The target was the response regulator receiver protein from Sediminispirochaeta.

Target sequence: MLKVFFVDDDTSILNSFRRLLQYYRKQFDFSFFNNGNDAVASDIVPDVLITDAMMPGLSGMDLISLLKERIPGLITIILSGEVGASFPDELGIDYFLEKPCDVEDIIDILEKYEA

Starting antibody Fv (each chain numbered sequentially, with H: for heavy, L: for light and no prefix for the target): VH: EVQLVQSGAEVKKPGASVKVSCKASGYTFEISNMYWVRQAPGQGLEWIGEIGPEDGETNFNEKFKSRATLTVDTSTSTAYLELSSLRSEDTAVYYCARRLGQFYWGQGTLVTVSS VL: DIQMTQSPSSLSASVGDRVTITCKASQNTFVIKAWFQQKPGKAPKGLIRSGDILESGVPSRFSGSGSGTDFTLTISSLQPEDFATYYCQQKRRGIRTFGQGTKVEIK

Modelled complex:
């Protein structure tokens, strides 16, 4: 079962996705964090990181950089609300989704990595 | 099984309004957005807009934003499209659709606008 | 404002031919891409979701590919039941846009 981190400092967004993604808990193992530091400190080793790009403290890009260094096979997904956001190649980000995005858009990506 | 069942055909005069219903069954109604698409005779598909059943948030094709209203009734698992100030060019088949892993479409509702 | 250009607008091909239909977005977008088939008098049917995922029950001769502004639908060996109109769709910032359609006629 894929272990998936979902990180977003907006509590309303986080709670909405927690509720909707519960319909997929038999398929994926979700952990939800409202900041990057708690995600880095977790004892869980994720297969997939889904993170907001802009967060106070440890940004989504900083989070990706830190976790990819110790988890080379980590699949990374950025959620961005920024108009005209560019896609930096140097971070090795696998997917970009613009907000608002549907739960089904996330599930389609995750299903590509199921055994 | 997932089903989307739409209300019957309508005949309207220019300047009137029409309200098309789409009753969903076979799944948890709140899990994904319901969207509306129309197709004028001999023409392509045109997205009208969509609504999130959980939060009531809407997104519209700018062309329809001033005339279209999308609503849901979660107690009956029914979505509604209301289109006001009808014109002859609004004559089309109107579809509701949604995604639950796969795309599901209603059977379509013919709306004819004629004097 | 995102415009979709689908090409060709129509084509005529023989059974067994390889058919390619392209969509081009007017802007480089982080997009969710889909393909739909529609037969006369019927509702559209999903073929491809998220760019390359076959919908359930869709024959393996259908495939989707592409990235950025360009994406394609390929039918590797055209069959008589593939007579239909095909639409691409993209979604960006909650806005869905369909291509104008490609009518496929079997010779």
């Amino acid at each position: 079962m894929l272990k998936v981190f979902f990180v977003d400092d907006d509590t309303s967004i986080l709670n909405s996705f927690r509720r909707l993604l519960q319909y997929y808990r038999k398929q994926f193992d979700f952990s939800f964090f409202n900041n990057g530091n708690d995600a880095v400190a977790s004892d869980i080793v994720p297969d997939v990181l889904i993170t907001d790009a802009m967060m106070p403290g440890l940004s989504g890009m900083d989070l990706i950089s830190l976790l990819k260094e110790r988890i080379p096979g980590l699949i990374t997904i950025i959620l961005s609300g920024e108009v005209g956001a560019s896609f930096p190649d140097e971070l090795g980000i696998d997917y970009f989704l613009e907000k608002p995005c549907d739960v089904e858009d996330i599930i389609d990506i995750l299903e590509k990595y199921e055994a | 099984e997932v089903q989307l069942v739409q209300s019957g055909a309508e005949v309207k005069k220019p300047g009137a309004s029409v309200k098309v219903s789409c009753k969903a069954s076979g799944y948890t109604f709140e899990i994904s957005n319901m969207y509306w698409v129309r197709q004028a005779p001999g023409q392509g598909l045109e997205w009208i807009g969509e609504i999130g059943p959980e939060d009531g948030e809407t997104n519209f094709n700018e062309k329809f934003k001033s005339r279209a209203t999308l609503t849901v009734d979660t107690s009956t698992s029914t979505a509604y499209l209301e289109l006001s100030s009808l014109r002859s060019e609004d004559t089309a088949v109107y579809y509701c659709a949604r995604r639950l892993g796969q795309f599901y479409w209603g059977q379509g509702t013919l709306v004819t606008v004629s004097s | 404002d995102i415009q979709m250009t689908q090409s060709p607008s129509s084509l005529s091909a023989s059974v067994g031919d390889r058919v390619t239909i392209t969509c081009k977005a007017s802007q480089n977008t982080f997009v969710i891409k889909a393909w739909f088939q529609q037969k006369p008098g019927k509702a559209p049917k999903g073929l491809i979701r998220s760019g390359d995922i076959l919908e359930s029950g869709v024959p393996s001769r259908f495939s989707g590919s592409g990235s950025g502004t360009d994406f394609t639908l390929t039918i590797s060996s055209l069959q008589p039941e593939d007579f239909a109109t095909y639409y691409c769709q993209q979604k960006r910032r909650g806005i869905r846009t369909f291509g104008q359609g490609t009518k496929v006629e079997i010779k």

All structures and effects on binding were predicted by a computer model, not measured.

## Mutant 1: L:R93S

L:R93S, in CDR-L3, left the antibody about as likely to bind, by the model. The arginine had rested against target residues V83 and E98, whereas serine hydrogen-bonded to E98. Elsewhere, the backbone of H:G101 lost its hydrogen bond to E104. The gain and losses may have balanced out, and the starting design remained the reference, the best design so far.

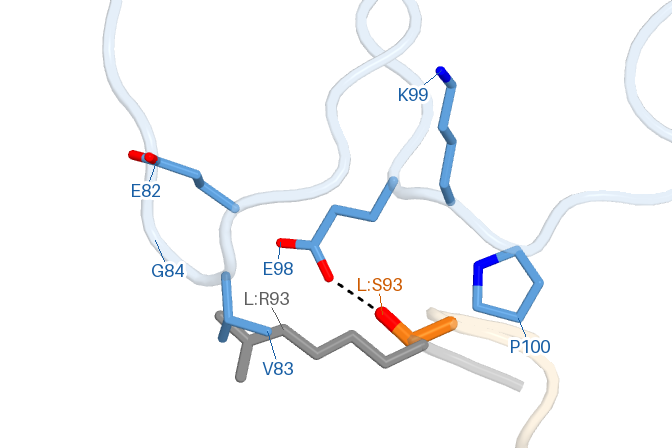
L:R93S near V83 and E98, with the old side chain in gray, the new one in orange and target residues in blue. In every panel, a dashed line is a polar contact in that particular model; the text goes by what most predictions agree on, which may be fewer bonds.

## Mutant 2: L:G94P

The model rated L:G94P, one position along, less likely to bind. Glycine had only grazed P100, but with proline the antibody could not be placed reliably. Proline restricts the backbone and may have distorted CDR-L3.

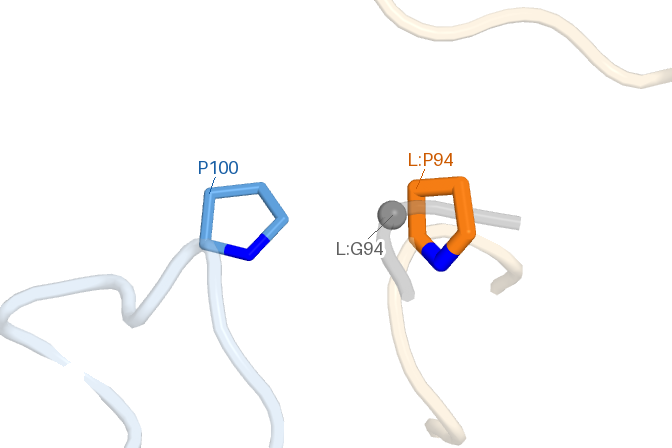
L:G94P beside target residue P100.

## Mutant 3: L:I32R

L:I32R, in CDR-L1, lowered the predicted likelihood of binding. Isoleucine had sat against L97 and D105, and the mutant had no dependable pose. Despite the acidic neighbor, arginine was possibly too long for this spot.

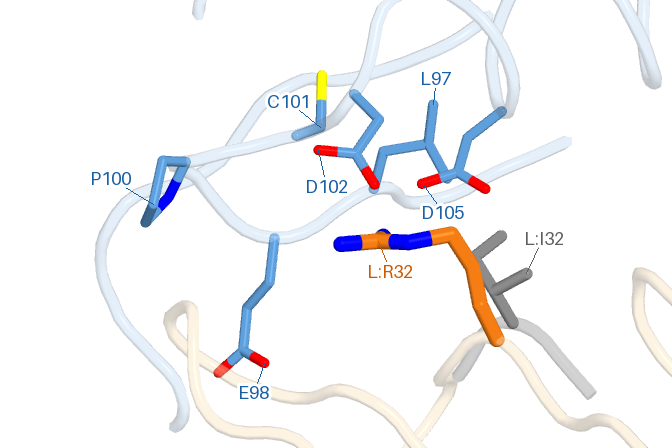
L:I32R with target residues including L97, D102 and D105.

## Mutant 4: L:R49K

With the framework mutation L:R49K, the modelled chance of binding was essentially unchanged. Lysine preserved arginine's salt bridges to D108 and E111, suggesting that either positive side chain could serve. The reference kept its arginine.

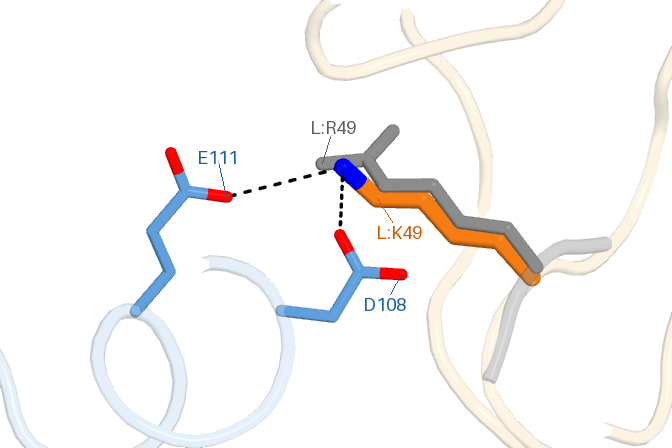
L:R49K facing target residues D108 and E111.

## Mutant 5: H:G101I/L:I32V/L:R92T

H:G101I/L:I32V/L:R92T was less likely to bind, according to the model. The mutations altered the CDR-H3 residue whose backbone bonded to E104, shortened the side chain against L97 and D105, and removed the CDR-L3 charge paired with E98. No reliable structure emerged, and the three effects could not be separated.

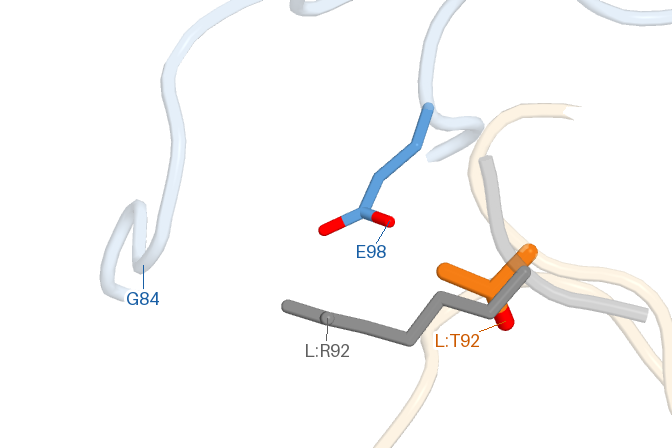
L:R92T overlaid on the reference pose, near target residues G84 and E98.

## Mutant 6: H:L100N

The model found H:L100N, in CDR-H3, more likely to bind. Both leucine and the polar asparagine made only marginal contact with E104, so the contacts did not explain the gain. This mutant became the reference.

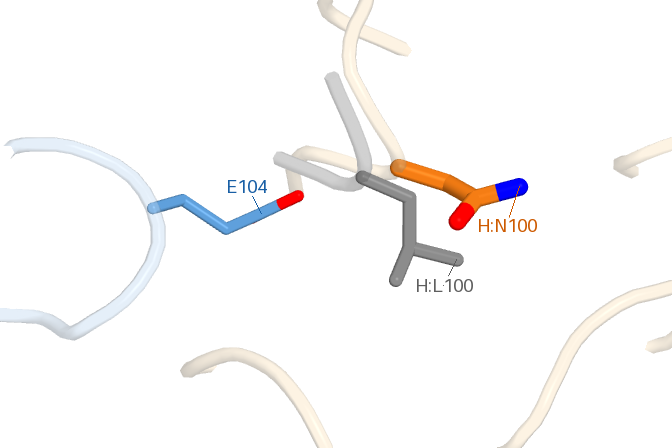
H:L100N next to target residue E104.

## Mutant 7: L:R49M

L:R49M made predicted binding far less likely. Methionine is long but neutral and cannot form arginine's salt bridges to D108 and E111, and the model could no longer settle on a pose. Since lysine had been tolerated, the positive charge was probably what mattered.

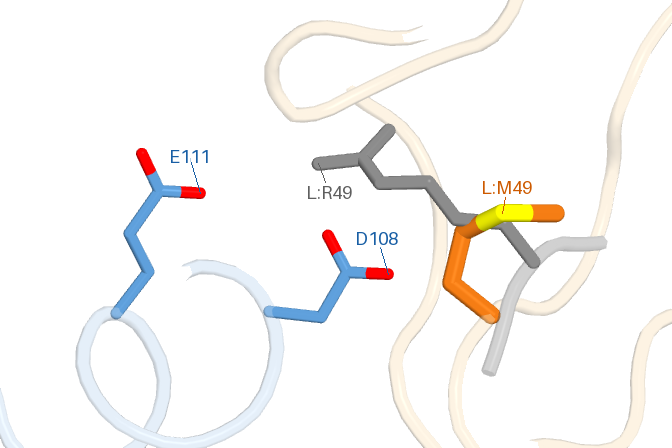
L:R49M with target residues D108 and E111.

## Mutant 8: H:E54D/H:N100L/L:G94L

Binding became more likely, by the model, with H:E54D/H:N100L/L:G94L. In CDR-H2, the shorter H:D54 retained the salt bridge to R19 and the contact with L20. H:N100 had brushed E104, while the restored leucine had no consistent partner. L:L94 lay across P100, C101 and D102, where glycine had hardly reached.

The antibody also shifted. H:R99 traded its salt bridge with D105 for one with E111, L:R49 settled against E111, and H:E50 approached the like-charged E104. The H:T28 contact with Y23 and the H:G101 bond to E104 disappeared. The added packing at L:L94 was a plausible contributor, but it was not tested alone. All three mutations entered the new reference.

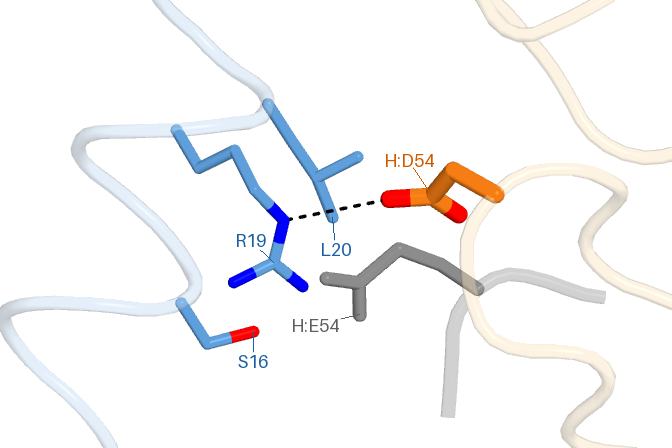
H:E54D near target residues S16, R19 and L20.

## Mutant 9: H:F103L/L:D52G/L:K91N/L:R93T

H:F103L/L:D52G/L:K91N/L:R93T came out far less likely to bind in the model. In CDR-H3, H:F103 had only skimmed E104, but L:D52 in CDR-L2 had paired with K112, and L:K91 in CDR-L3 with D102, E104 and D105. L:R93 had leaned on E98 and P100. The mutant gave no trustworthy pose, perhaps because so much charge pairing went at once.

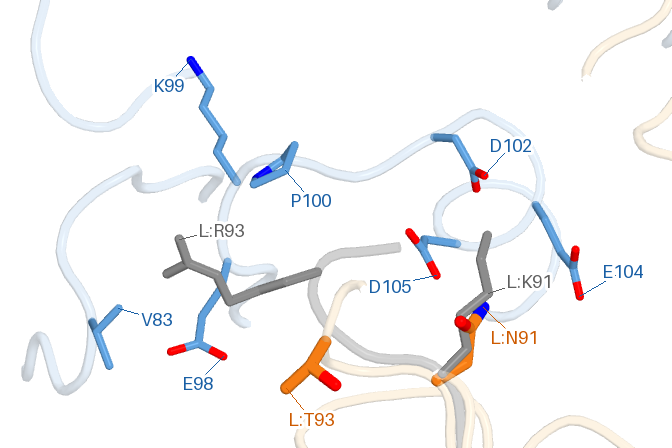
L:R93T and L:K91N overlaid on the reference pose, near target residues E98, P100, D102, E104 and D105.

## Mutant 10: L:R93S

On the current reference, L:R93S sharply reduced the predicted likelihood of binding. Arginine had lain against E98 and P100, while serine scarcely reached E98, K99 and P100 and lacked the hydrogen bond seen in mutant 1. The pose moved, bringing L:F30 onto Y95 and costing L:R49 its packing against E111. This time serine apparently offered too little in return, and it was not kept.

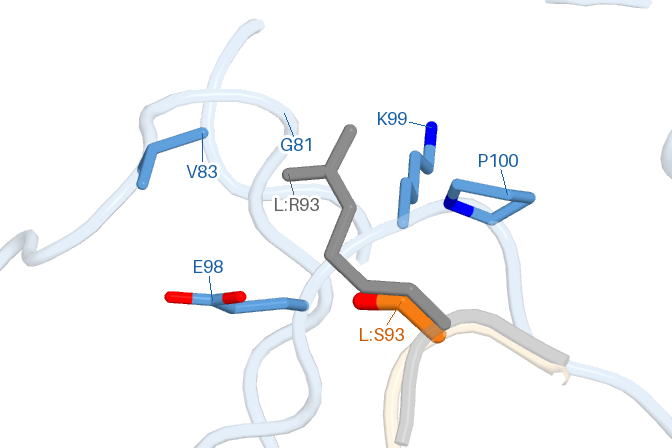
L:R93S beside target residues E98, K99 and P100.

## Mutant 11: H:E30V/H:G101P/L:I32S/L:R93S

The model judged H:E30V/H:G101P/L:I32S/L:R93S more likely to bind. In CDR-H1, H:V30 put a nonpolar side chain against Y23, which glutamate had only grazed. H:P101 just reached E111, where glycine had lacked a stable partner. L:S32 replaced isoleucine's packing against D108 with hydrogen bonds to D105 and D108, and L:S93 exchanged arginine's contacts for a hydrogen bond to E98. Elsewhere, H:L100 met I107 and L:V31 met Y95 and D108, while L:S50 lost a hydrogen bond to E111 and L:K91 its salt bridge to E104.

Small hydroxyl groups may have suited the acidic surface and let neighboring residues fit closer, though no single mutation could be credited. All four were carried into the reference.

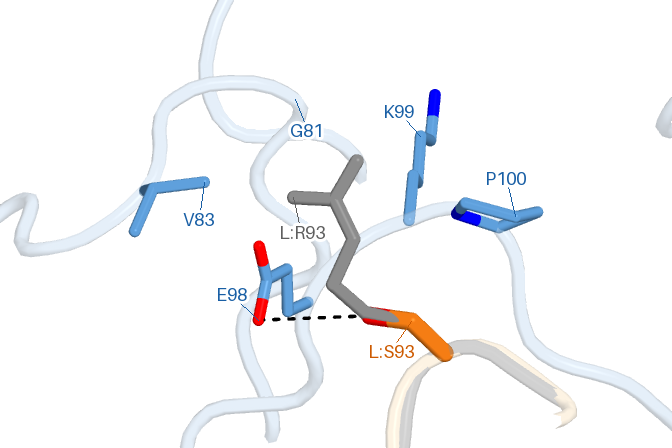
L:R93S with target residues V83, E98, K99 and P100.

## Mutant 12: H:V30E/H:I31E/H:D54Y/L:L94R

For H:V30E/H:I31E/H:D54Y/L:L94R, the modelled chance of binding fell steeply. In CDR-H1, H:E30 nearly let go of Y23, and H:E31 kept Y23 but lost Y24. H:Y54 still touched R19 and L20, with a hydrogen bond to R19 replacing the salt bridge. L:R94 gained a salt bridge to D102 but lost C101, and L:S50 gained hydrogen bonds to D108 and E111. The new polar contacts seemingly could not offset the lost packing and R19 pairing.

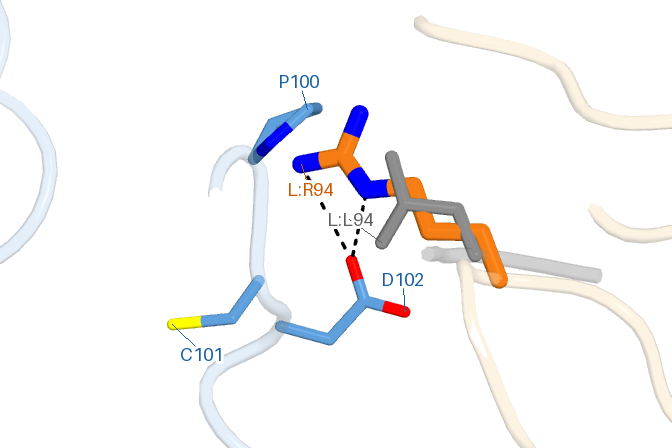
L:L94R alongside target residues P100, C101 and D102.

## Mutant 13: H:L100F/L:S50Q/L:L94I

By the model, H:L100F/L:S50Q/L:L94I was much less likely to bind. H:F100 held Y24 but lost I107. In CDR-L2, L:Q50 rested against D108 and K112 without serine's hydrogen bond to the D108 backbone. L:I94 retained only P100, and L:V31 left Y95 and D108. Although H:N33 and L:S93 gained hydrogen bonds, the losses suggested that side-chain shape mattered as well as hydrophobicity.

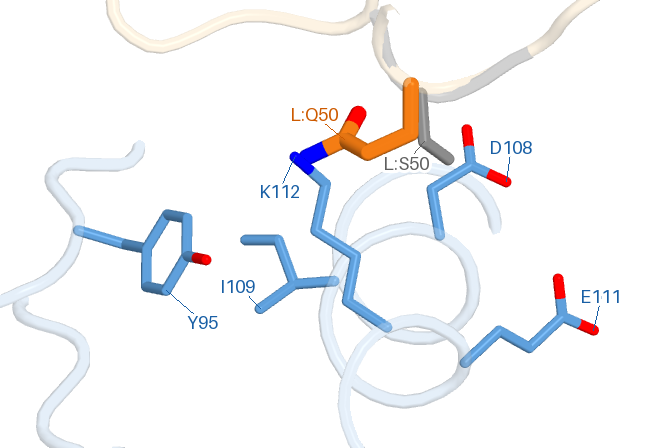
L:S50Q near target residues D108, E111 and K112.

## Mutant 14: H:D54V/H:L100Q/L:L94P

H:D54V/H:L100Q/L:L94P reduced the computed likelihood of binding. H:V54 touched R19 and L20 but had no charge for the salt bridge, the polar H:Q100 kept Y24 without I107, and L:P94 lost its hold on P100 through D102. The L:V31 contact with D108 and the L:S93 bond to E98 also went. Any of these losses could have contributed.

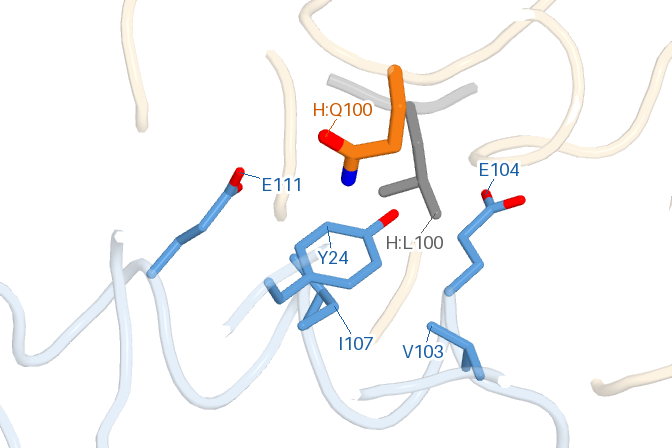
H:L100Q with target residues including Y24, E104 and I107.

## Mutant 15: H:I31W/H:N33R/H:R99Y/L:S93N

The model put H:I31W/H:N33R/H:R99Y/L:S93N far below the reference in likelihood of binding. The bulky H:W31 kept Y23 but lost Y24, and H:R33, like asparagine, stayed on the fringe of D102. In CDR-H3, H:Y99 still lay against E104 but gave up the salt bridges to D108 and E111, plausibly a costly loss on so acidic a helix. L:N93 bonded to the E98 backbone and touched P100, while L:V31 lost Y95 and D108.

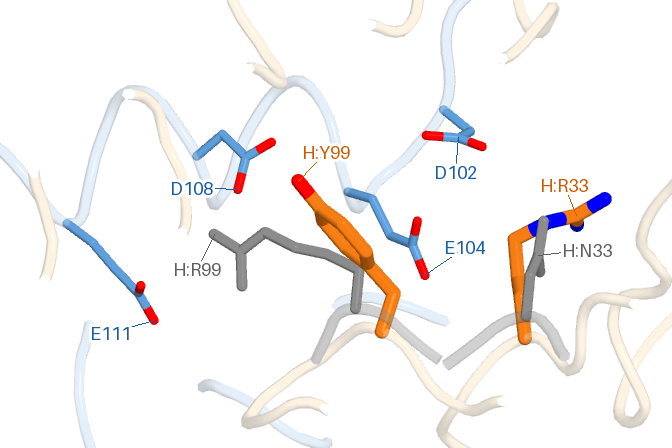
H:R99Y and H:N33R near target residues D102, E104, D108 and E111.

## Mutant 16: H:Y27R/H:I31Q/L:R49L

With H:Y27R/H:I31Q/L:R49L, binding was predicted to be much less likely. Neither H:Y27 nor H:R27, in CDR-H1, engaged the target consistently. H:Q31 lost Y24, L:L49 could not keep the salt bridge to E111, and H:L100 slipped off I107. The lost charge echoed mutant 7, though here its effect was not isolated.

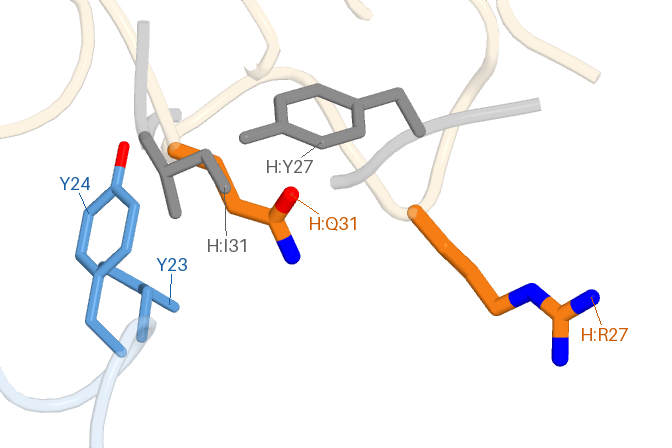
H:I31Q and H:Y27R with target residues Y23 and Y24.

## What this target wants

The best design overall was mutant 11, which the model rated far more likely to bind than the start. It differed from the start by H:E30V/H:E54D/H:G101P/L:I32S/L:R93S/L:G94L.

Final sequence: VH: EVQLVQSGAEVKKPGASVKVSCKASGYTFVISNMYWVRQAPGQGLEWIGEIGPDDGETNFNEKFKSRATLTVDTSTSTAYLELSSLRSEDTAVYYCARRLPQFYWGQGTLVTVSS VL: DIQMTQSPSSLSASVGDRVTITCKASQNTFVSKAWFQQKPGKAPKGLIRSGDILESGVPSRFSGSGSGTDFTLTISSLQPEDFATYYCQQKRSLIRTFGQGTKVEIK

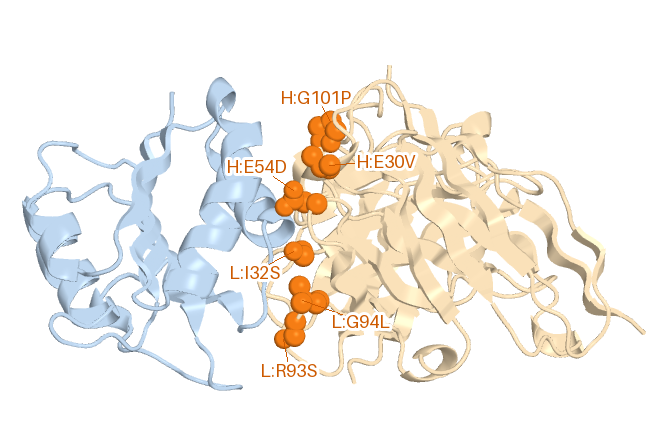
The final complex, with the target in pale blue, the binder in pale orange and side chains that differ from the start as orange spheres.

The predictions favored positive side chains facing the target's acidic stretch: H:R99 at D108 and E111, L:R49 at E111, L:K91 at D102 and D105, L:R92 at E98 and L:R96 at E104. The evidence was clearest for L:R49, where lysine was tolerated and methionine was not. The acidic H:D54 and L:D52 answered R19 and K112, while the small L:S32, L:S50 and L:S93 supplied hydrogen bonds.

Around these, the favored design used mostly mid-sized nonpolar residues: H:V30 on Y23, H:I31 on Y23 and Y24, H:L100 on Y24 and I107, and L:L94 across P100 to D102. L:F30 covered F96, and L:V31 sat against Y95 and the helix around I109.

The predictions argued against stripping out salt bridges, placing arginine at L:32 or placing proline at L:94. Polar or aromatic replacements for H:I31 also fared poorly, though only tested in combinations. They also warned against assuming that an effect transfers between designs: L:R93S was neutral in one, strongly unfavorable in another, and part of the best.